Researcher: The target is the regulatory protein MunI from Capnocytophaga, possibly just one domain of it: MNYLTKIKKIRLEKKISQEDIAFQLGISQSAYAKIETGKQKLSAEQLIKISKILSIDLKELSDSSS
The starting design is an antibody Fv: VH: QVQLKESGPGLVAPSQSLSITCTVSGFSVSKYEVHWVRQPPGKGLEWLGVIFTKGQTAYNSALMSRLSINRDNSKSQVFLKLNSLQTDDTAIYYCARPEDDEQSGLLYWGQGTLVTVSA VL: DIQMTQSPASLSASVGETVTITCRASENIYDNLAWYQHKQGKSPQLLVYNADNLAEGVPSRFSGSGSGTQFSLKINSLQPEDFGSYYCQHDLPKVHTFGGGTKLEIK

The two are predicted to dock like this:
Amino acid sequence: MNYLTKIKKIRLEKKISQEDIAFQLGISQSAYAKIETGKQKLSAEQLIKISKILSIDLKELSDSSS
Amino acid sequence: QVQLKESGPGLVAPSQSLSITCTVSGFSVSKYEVHWVRQPPGKGLEWLGVIFTKGQTAYNSALMSRLSINRDNSKSQVFLKLNSLQTDDTAIYYCARPEDDEQSGLLYWGQGTLVTVSA
Amino acid sequence: DIQMTQSPASLSASVGETVTITCRASENIYDNLAWYQHKQGKSPQLLVYNADNLAEGVPSRFSGSGSGTQFSLKINSLQPEDFGSYYCQHDLPKVHTFGGGTKLEIK
């Protein structure tokens, strides 16, 4: 829940579009938009890829999630 | 006011190349992906490919060796090129665009243009 | 590539009947599925997005359902204007595939 909000915040701060992340994940922009709002499941593999794309330490995501 | 309009050659000989232009208005081709879809006579819809906002493309795997999609942002145009035409490439060709949020599917469509491949 | 298997290929029904068209994906596509109506001489029209959301202006007698690999389009109280062809489509960025289509004829 809260880790998705943090992902969105970091993506916006870095001015990276949902389409850019979606393309690298091999999914549509609309699918990524649903992942980011929690309407579609995020796999562990996708989370690892997103953390690399956004240069996020996974430890930081787990610390902010409640 | 989102509009798309296809313009094509009508009749083309086999073995030649097909070029179709999608002219858009009411949005920027640099901000929305544009898809191409065709329907051969008496057959179903076939997705051909897409050009994304940064100019990357993806194609139907059955056609990718013959197909290219390009655009000219300054002219508000997207181009479809299909090489080595066969008669079964006869179809109505459409360009289409999705909405810009969590919504799947292609909401805006051109009227379509018929291309006949015949000797 | 993700394959979409749509059934039936054709369907005849009377005005006022309820019909269901199905679509199966070869892989989990979550709810990344759209339904279209395509009438002769017209452009395709989006009916349902995200598997179960009606597009703007689509009559409430249409409904979509399903997720994962199994999806349905239901038309309640069939009207004469509902004849035509119907297609499902997944919208993943690699390759977008339409189902084979269903021709709906009204008796």
């Amino acid at each position: 829940m809260n880790y998705l909000t943090k992902i969105k915040k970091i993506r916006l701060e870095k001015k990276i579009s949902q389409e850019d992340i979606a393309f690298q994940l091999g999914i549509s922009q609309s699918a990524y938009a649903k992942i980011e709002t929690g309407k579609q499941k995020l796999s562990a593999e996708q989370l690892i890829k997103i953390s690399k794309i956004l240069s996020i330490d996974l430890k930081e995501l787990s610390d902010s999630s409640s | 006011q989102v509009q798309l309009k296809e313009s094509g050659p009508g009749l083309v000989a086999p073995s030649q190349s097909l070029s179709i232009t999608c002219t858009v208005s009411g949005f920027s081709v640099s901000k929305y992906e544009v898809h191409w879809v065709r329907q051969p006579p008496g057959k179903g819809l076939e997705w051909l490919g897409v050009i994304f906002t940064k100019g990357q493309t993806a194609y139907n795997s059955a056609l990718m060796s013959r197909l290219s999609i390009n655009r000219d942002n300054s002219k508000s145009q997207v181009f479809l090129k299909l090489n080595s035409l066969q008669t079964d490439d006869t179809a109505i060709y459409y360009c289409a665009r999705p909405e810009d949020d969590e919504q799947s599917g292609l909401l805006y469509w051109g009227q379509g243009t018929l291309v006949t491949v015949s000797a | 590539d993700i394959q979409m298997t749509q059934s039936p290929a054709s369907l005849s029904a009377s005005v006022g009947e309820t019909v269901t068209i199905t679509c199966r994906a070869s892989e989990n596509i979550y709810d990344n599925l759209a339904w279209y109506q395509h009438k002769q001489g017209k452009s395709p029209q989006l009916l349902v997005y995200n598997a179960d959301n009606l597009a703007e202006g689509v009559p409430s007698r249409f409904s979509g359902s399903g997720s994962g690999t199994q999806f349905s389009l239901k038309i309640n109280s069939l009207q004469p204007e509902d004849f035509g062809s119907y297609y499902c489509q997944h919208d993943l960025p690699k390759v977008h595939t339409f189902g084979g289509g269903t021709k709906l004829e009204i008796k």
How does it sit?

Modeller: All structures here are computed, and each outcome comes from comparing predicted interfaces rather than from measurement. Numbering is sequential along each chain; H: and L: mark the antibody's heavy and light chains, and target residues have no prefix.

CDR-H2 lies against the helical residues Glu19, Asp20 and Phe23. From CDR-H3, H:Glu102 rests on Ala33 and Lys34, hydrogen-bonds to Thr37 and forms a salt bridge with Lys39. The light chain holds Ser28, Ser30, Lys34 and Gln40, mostly through polar contacts.

Researcher: In H:Asp100→Tyr/L:Lys94→Arg, the aspartate only grazes Gln29 and the lysine has no stable partner. Should this count as a predicted gain in binding?

Modeller: Yes, it gains, and becomes the template, the best design so far, on which further changes are made. H:Tyr100 packs against Gln29, while L:Arg94 lies on Phe23 and Gly26 and hydrogen-bonds to the backbone of both. Two underused positions find partners, and either could be responsible.

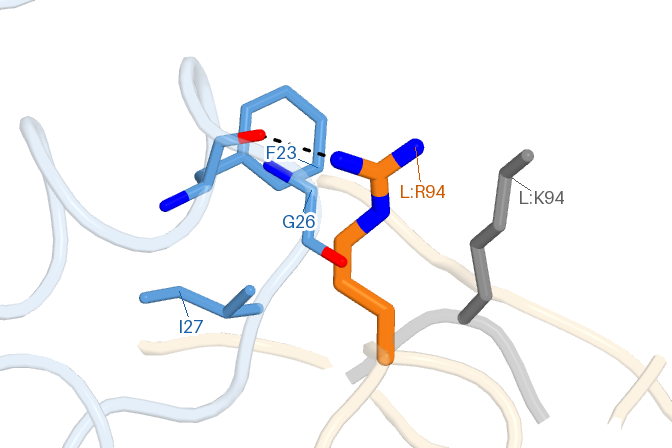
L:Lys94→Arg beside Phe23, Gly26 and Ile27, with the old side chain gray, the new one orange and the target blue. These views use one predicted model apiece and draw its polar contacts as dashes; only those that persist from model to model count as bonds in the text.

Researcher: L:Asp91→Val/L:Arg94→Thr replaces that arginine and an aspartate bonded to Ser28 and Ser30. Is it predicted to bind more tightly than the template?

Modeller: No, far more weakly. It has no reliable pose, so any explanation is tentative, but valine cannot make side-chain hydrogen bonds and threonine lacks arginine's reach.

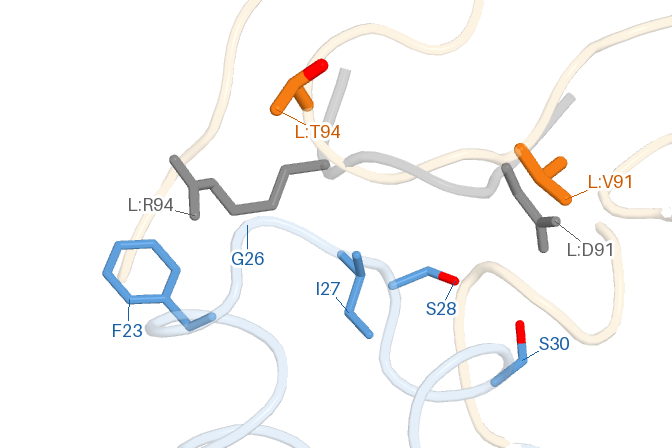
L:Arg94→Thr/L:Asp91→Val laid onto the earlier design's pose, near Phe23, Gly26, Ser28 and Ser30.

Researcher: L:Pro93 just brushes Gly26, Ile27 and Ser28. What is L:Pro93→Tyr likely to do to binding?

Modeller: Likely enhance it, so it joins the template. The ring packs against Ile27, while L:Leu92 gives up that contact. An aromatic face probably covers this hydrophobic loop residue better.

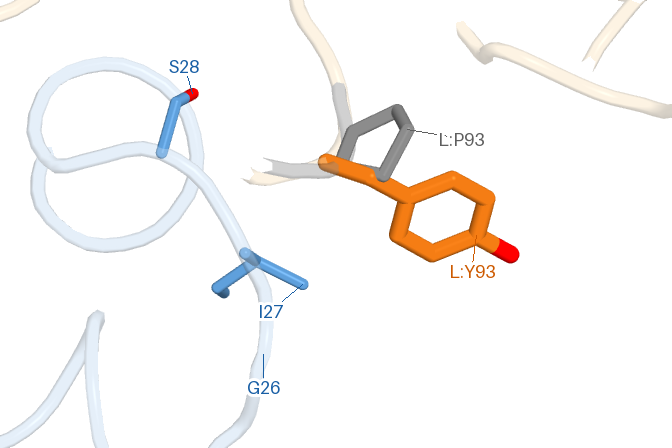
L:Pro93→Tyr beside Gly26, Ile27 and Ser28.

Researcher: H:Lys54, paired with Asp20 at the start, now hardly reaches it. After H:Lys54→Arg, does predicted binding go down?

Modeller: No, it stays about level, and the template is unchanged. Arginine makes a salt bridge with Asp20, but water may compete too well for that pair to add much.

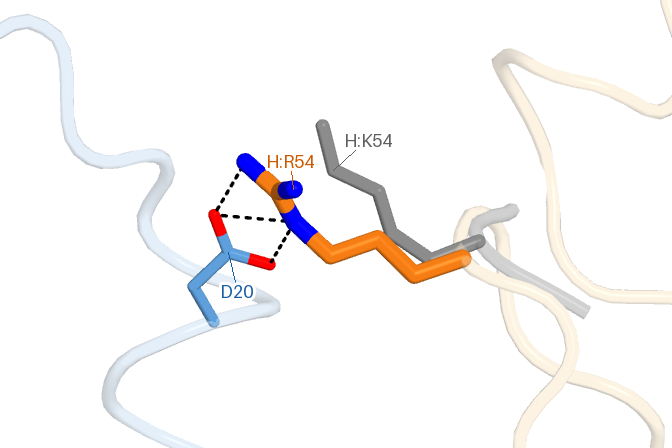
H:Lys54→Arg beside Asp20.

Researcher: H:Lys54→Tyr/H:Asp101→Ser/H:Glu102→Thr alters that lysine, an aspartate with a backbone hydrogen bond to Gln29, and the glutamate holding Thr37 and Lys39. How does predicted affinity respond?

Modeller: It falls sharply. Tyrosine scarcely meets Asp20 and serine keeps the Gln29 bond, but H:Thr102 retains only the packing on Ala33 and Lys34. Losing the glutamate's length and charge is the likeliest cause.

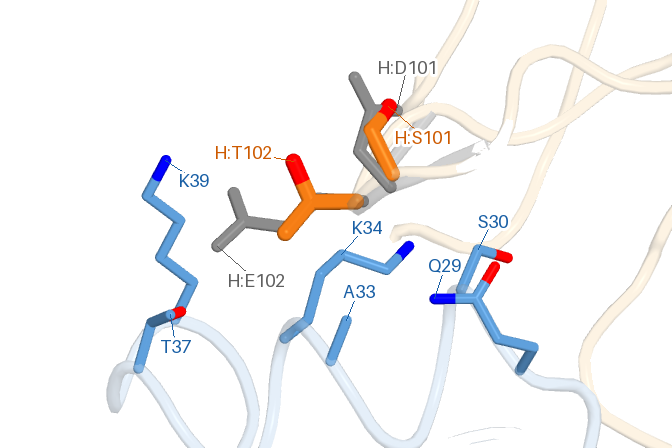
H:Glu102→Thr/H:Asp101→Ser near Gln29, Ala33, Lys34, Thr37 and Lys39.

Researcher: In H:Gln56→Asn/H:Ser104→Arg/L:Arg94→Tyr, the glutamine rests on Phe23, the serine skims Ser30, and the arginine bonds to Phe23's backbone. The predicted consequence?

Modeller: Decline, and a large one. H:Asn56 still meets Phe23 and H:Arg104 bonds to Gln29, but L:Tyr94 packs without the Phe23 hydrogen bond. H:Asp101 also loses Gln29, and H:Glu102 loses Ala33 and Lys34, suggesting a disturbed CDR-H3.

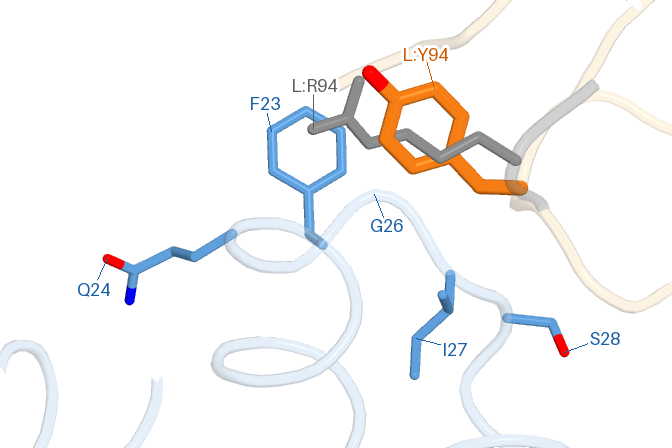
L:Arg94→Tyr beside Phe23, Gln24, Gly26, Ile27 and Ser28.

Researcher: H:Asp101→Val/L:Leu92→Ile/L:Arg94→Lys changes residues with backbone bonds to Gln29, Ser28 and Phe23, respectively. Is this a gain-of-binding prediction?

Modeller: No, it loses binding. Isoleucine preserves the Ser28 bond, but valine drops the one to Gln29. Lysine packs and bonds with Gly26 yet misses Phe23's backbone, so positive charge alone may not substitute for arginine's broad hydrogen-bonding group.

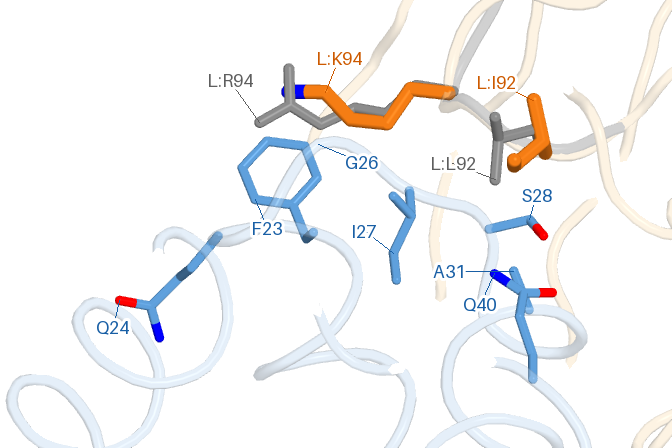
L:Arg94→Lys/L:Leu92→Ile near Phe23, Gly26, Ile27 and Ser28.

Researcher: With L:Asn32→Phe/L:Asn50→Ile/L:Tyr93→Phe, both asparagines bond to Lys34, the first also to Gln40, and the tyrosine covers Ile27. Is modelled binding tighter?

Modeller: No, much weaker, and no trustworthy pose emerges. Plausibly, hydrophobic side chains leave Lys34 and Gln40 without polar partners; the lost tyrosine hydroxyl cannot be judged separately.

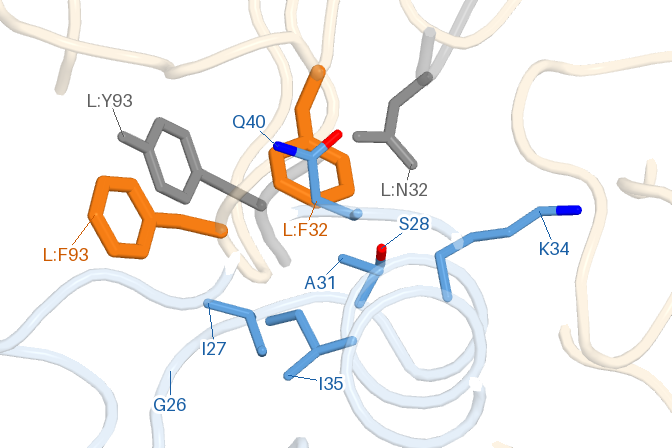
L:Asn32→Phe/L:Tyr93→Phe near Ile27, Lys34 and Gln40.

Researcher: What is H:Gln56→Arg/H:Tyr100→Asp/H:Ser104→Glu likely to do? The old residues lie on Phe23, on Gln29 and, lightly, on Ser30.

Modeller: Likely diminish binding greatly. H:Arg56 adds a salt bridge to Asp20 and H:Glu104 packs against Ser28 and Ser30. However, H:Asp100 has no lasting contact, and H:Glu102 loses Ala33, Lys34 and Thr37, which apparently outweighs those additions.

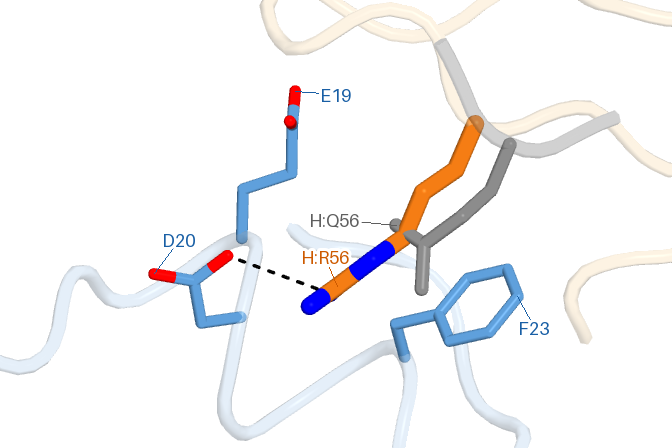
H:Gln56→Arg beside Glu19, Asp20 and Phe23.

Researcher: H:Asp101→Glu/H:Ser104→Pro/L:Asp91→Ser involves the Gln29 backbone bond, that light Ser30 contact, and the aspartate holding Ser28 and Ser30. Does predicted binding go down?

Modeller: Yes, a long way. Proline packs against Ser30, but the hydrogen bonds to Gln29 and Ser30 disappear, and H:Glu102 loses its Thr37 bond and some packing. Proline's rigidity might reshape CDR-H3, though the changes are not separated.

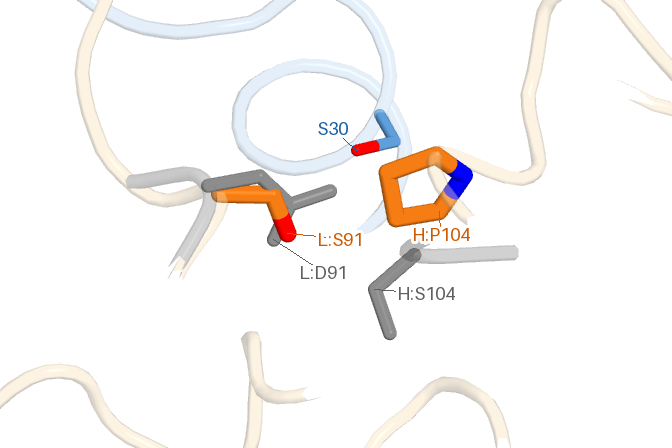
L:Asp91→Ser/H:Ser104→Pro beside Ser30.

Researcher: H:Lys54→His replaces the lysine that hardly reaches Asp20. What happens to predicted affinity?

Modeller: It holds roughly steady, so the template stays. Histidine settles against Phe23 instead. As with arginine, a new contact at this position alone seems to matter little.

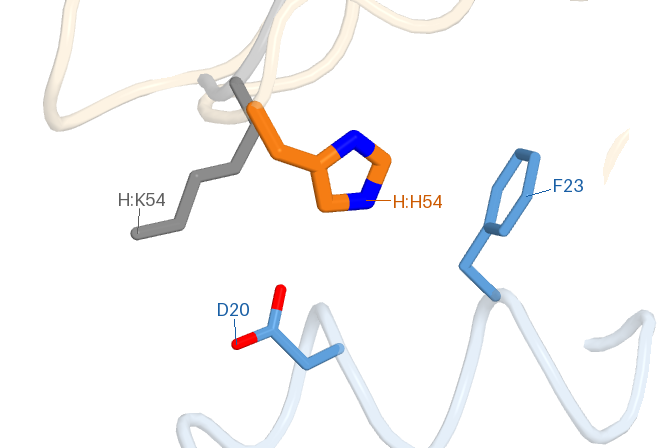
H:Lys54→His beside Asp20 and Phe23.

Researcher: In H:Phe52→Trp/H:Lys54→Arg/H:Gln56→Tyr, the phenylalanine covers Glu19 and Phe23, the lysine grazes Asp20, and the glutamine rests on Phe23. A verdict on the prediction?

Modeller: Improvement, and all three enter the template. H:Trp52 extends its coverage to Ala22 and Ser28. H:Tyr56 lies across Glu19, Asp20 and Phe23, hydrogen-bonding to Asp20, while H:Arg54 engages both acids. H:Asp101 loses its Gln29 bond. Since arginine alone was neutral, the larger rings probably help by covering more helix, perhaps together with it.

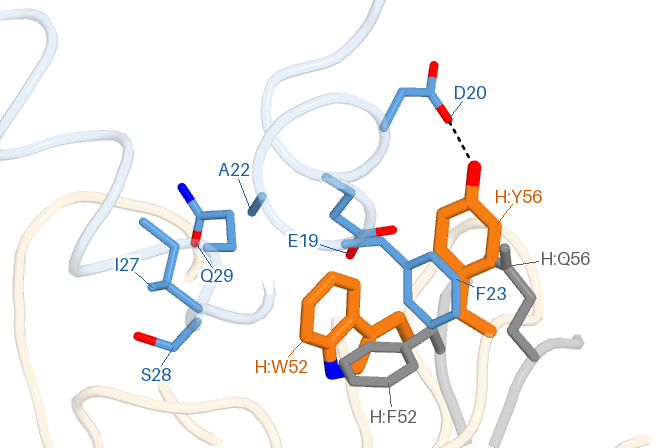
H:Phe52→Trp/H:Gln56→Tyr near Glu19, Asp20, Ala22, Phe23 and Ser28.

Researcher: For H:Glu33→Gln/H:Ser104→Glu/L:Asp31→Gln, the glutamate sits near the like-charged Glu19, the serine skims Ser30, and the aspartate pairs with Lys34. Should we expect a gain in binding?

Modeller: Yes, a gain is predicted, and this becomes the template. H:Gln33 removes a likely repulsion, and H:Glu104 accepts hydrogen bonds from the backbone of Gln29 and Ser30. L:Leu92 gains a bond to Ser28. Together these seem to offset losing the Lys34 salt bridge and L:Asp91's bond to Ser30. The same glutamate appeared in a much weaker design earlier, so its neighbors probably matter.

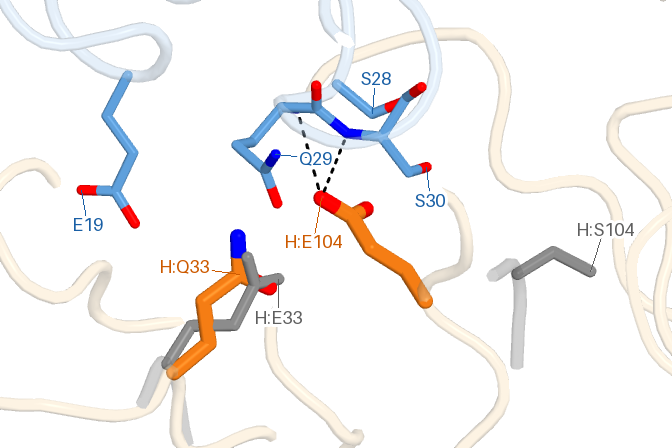
H:Ser104→Glu/H:Glu33→Gln near Glu19, Ser28, Gln29 and Ser30.

Researcher: H:Tyr56→Asn/L:Tyr30→Ile/L:Asp91→Ser replaces the ring spanning Glu19, Asp20 and Phe23, another against Gln40, and the aspartate bonded to Ser28. Is predicted binding tighter?

Modeller: No, far weaker. All three replacements make only glancing contact, and H:Arg54, H:Glu104 and L:Leu92 each lose an interaction. Smaller side chains probably loosen several patches at once.

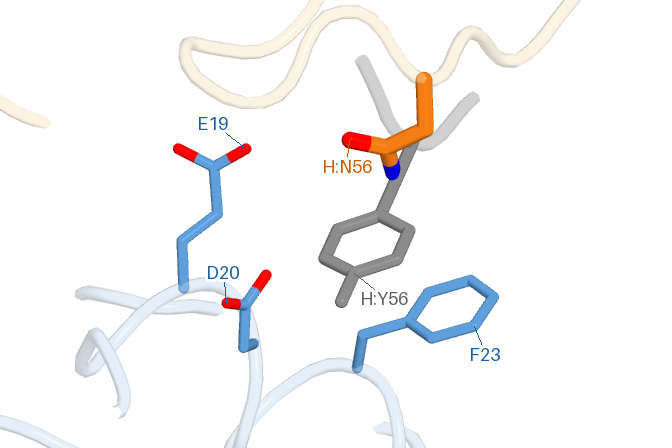
H:Tyr56→Asn beside Glu19, Asp20 and Phe23.

Researcher: H:Glu102→Phe/L:Asn32→Ser/L:Leu92→Phe changes the partners of Thr37 and Lys39, of Lys34 and Gln40, and of Ser28. What is the likely effect on binding?

Modeller: Likely a reduction. L:Phe92 adds packing on Ile27 and Ala31, and H:Arg54 reaches Ser17. But H:Phe102 meets only Ser30 and Ala33, L:Ser32 misses Gln40, and H:Glu104 loses both backbone bonds. The extra packing apparently cannot repay the polar losses.

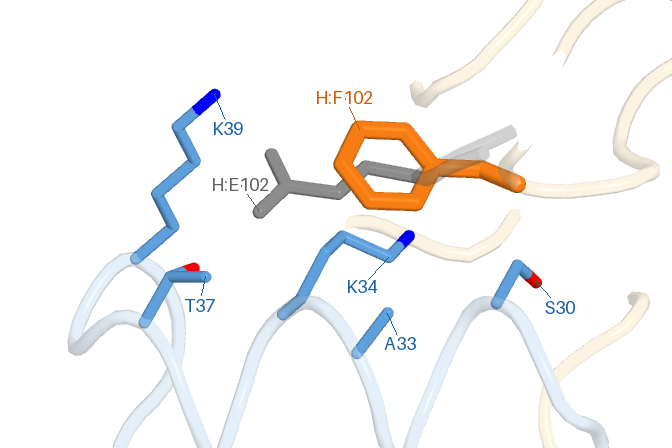
H:Glu102→Phe near Ser30, Ala33, Lys34, Thr37 and Lys39.

Researcher: H:Tyr100→Asp/H:Glu104→Trp/L:Asp91→Glu alters the ring on Gln29, the glutamate holding the Gln29 and Ser30 backbone, and the aspartate at Ser28. Does modelled binding drop?

Modeller: Yes, it drops. L:Glu91 keeps the Ser28 bond and H:Gln33 gains one to Glu19, but H:Asp100 again finds no partner and H:Trp104 merely packs against Ser30. H:Glu102 loses Lys34 and Thr37, and H:Tyr56 loses Glu19. A weakened CDR-H3 grip is the probable cause.

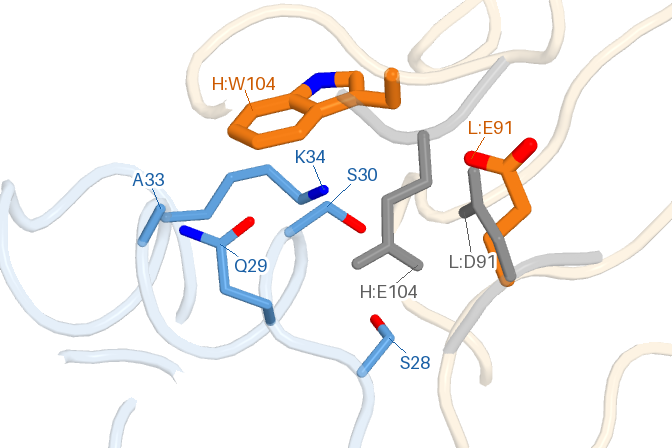
H:Glu104→Trp/L:Asp91→Glu near Ser28, Gln29, Ser30, Ala33 and Lys34.

Researcher: Which design is best overall?

Modeller: The one carrying H:Glu33→Gln/H:Phe52→Trp/H:Lys54→Arg/H:Gln56→Tyr/H:Asp100→Tyr/H:Ser104→Glu/L:Asp31→Gln/L:Pro93→Tyr/L:Lys94→Arg. It has a confidently modelled interface and is predicted to bind far better than the start.

Its sequence is: VH: QVQLKESGPGLVAPSQSLSITCTVSGFSVSKYQVHWVRQPPGKGLEWLGVIWTRGYTAYNSALMSRLSINRDNSKSQVFLKLNSLQTDDTAIYYCARPEYDEQEGLLYWGQGTLVTVSA VL: DIQMTQSPASLSASVGETVTITCRASENIYQNLAWYQHKQGKSPQLLVYNADNLAEGVPSRFSGSGSGTQFSLKINSLQPEDFGSYYCQHDLYRVHTFGGGTKLEIK

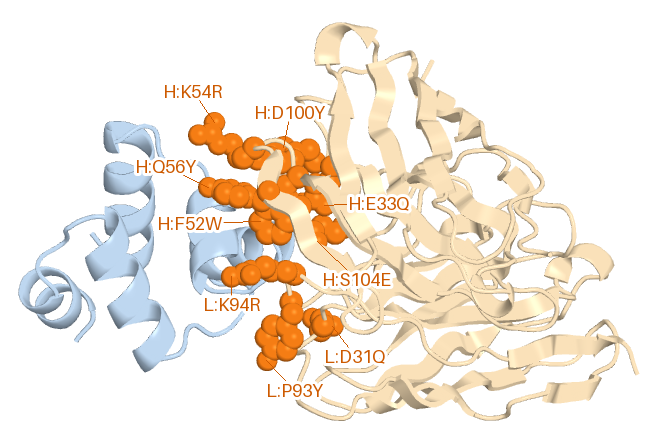
The whole final complex, with the target pale blue, the binder pale orange and side chains that differ from the start as orange spheres.

Researcher: What does this target want from a binder?

Modeller: The predictions favor large aromatics at H:52 and H:56 over the helix from Glu19 to Phe23, and tyrosines at H:100 on Gln29 and L:93 on Ile27. Only the last was isolated as a gain. They also favor arginine at L:94 for Phe23's backbone, glutamate at H:102 for Thr37 and Lys39, and glutamate at H:104 for the backbone of Gln29 and Ser30. Lys34 and Gln40 appear to want polar partners such as the asparagines at L:32 and L:50, while H:54 tolerates lysine, arginine or histidine.

The predictions argue against an acid at H:33 beside Glu19, shrinking the contacting rings, and trading polar anchors for hydrophobic bulk. Every design that replaces L:Asp91 or erodes H:Glu102's hold on Lys34 or Thr37 fares worse, though always with several changes at once.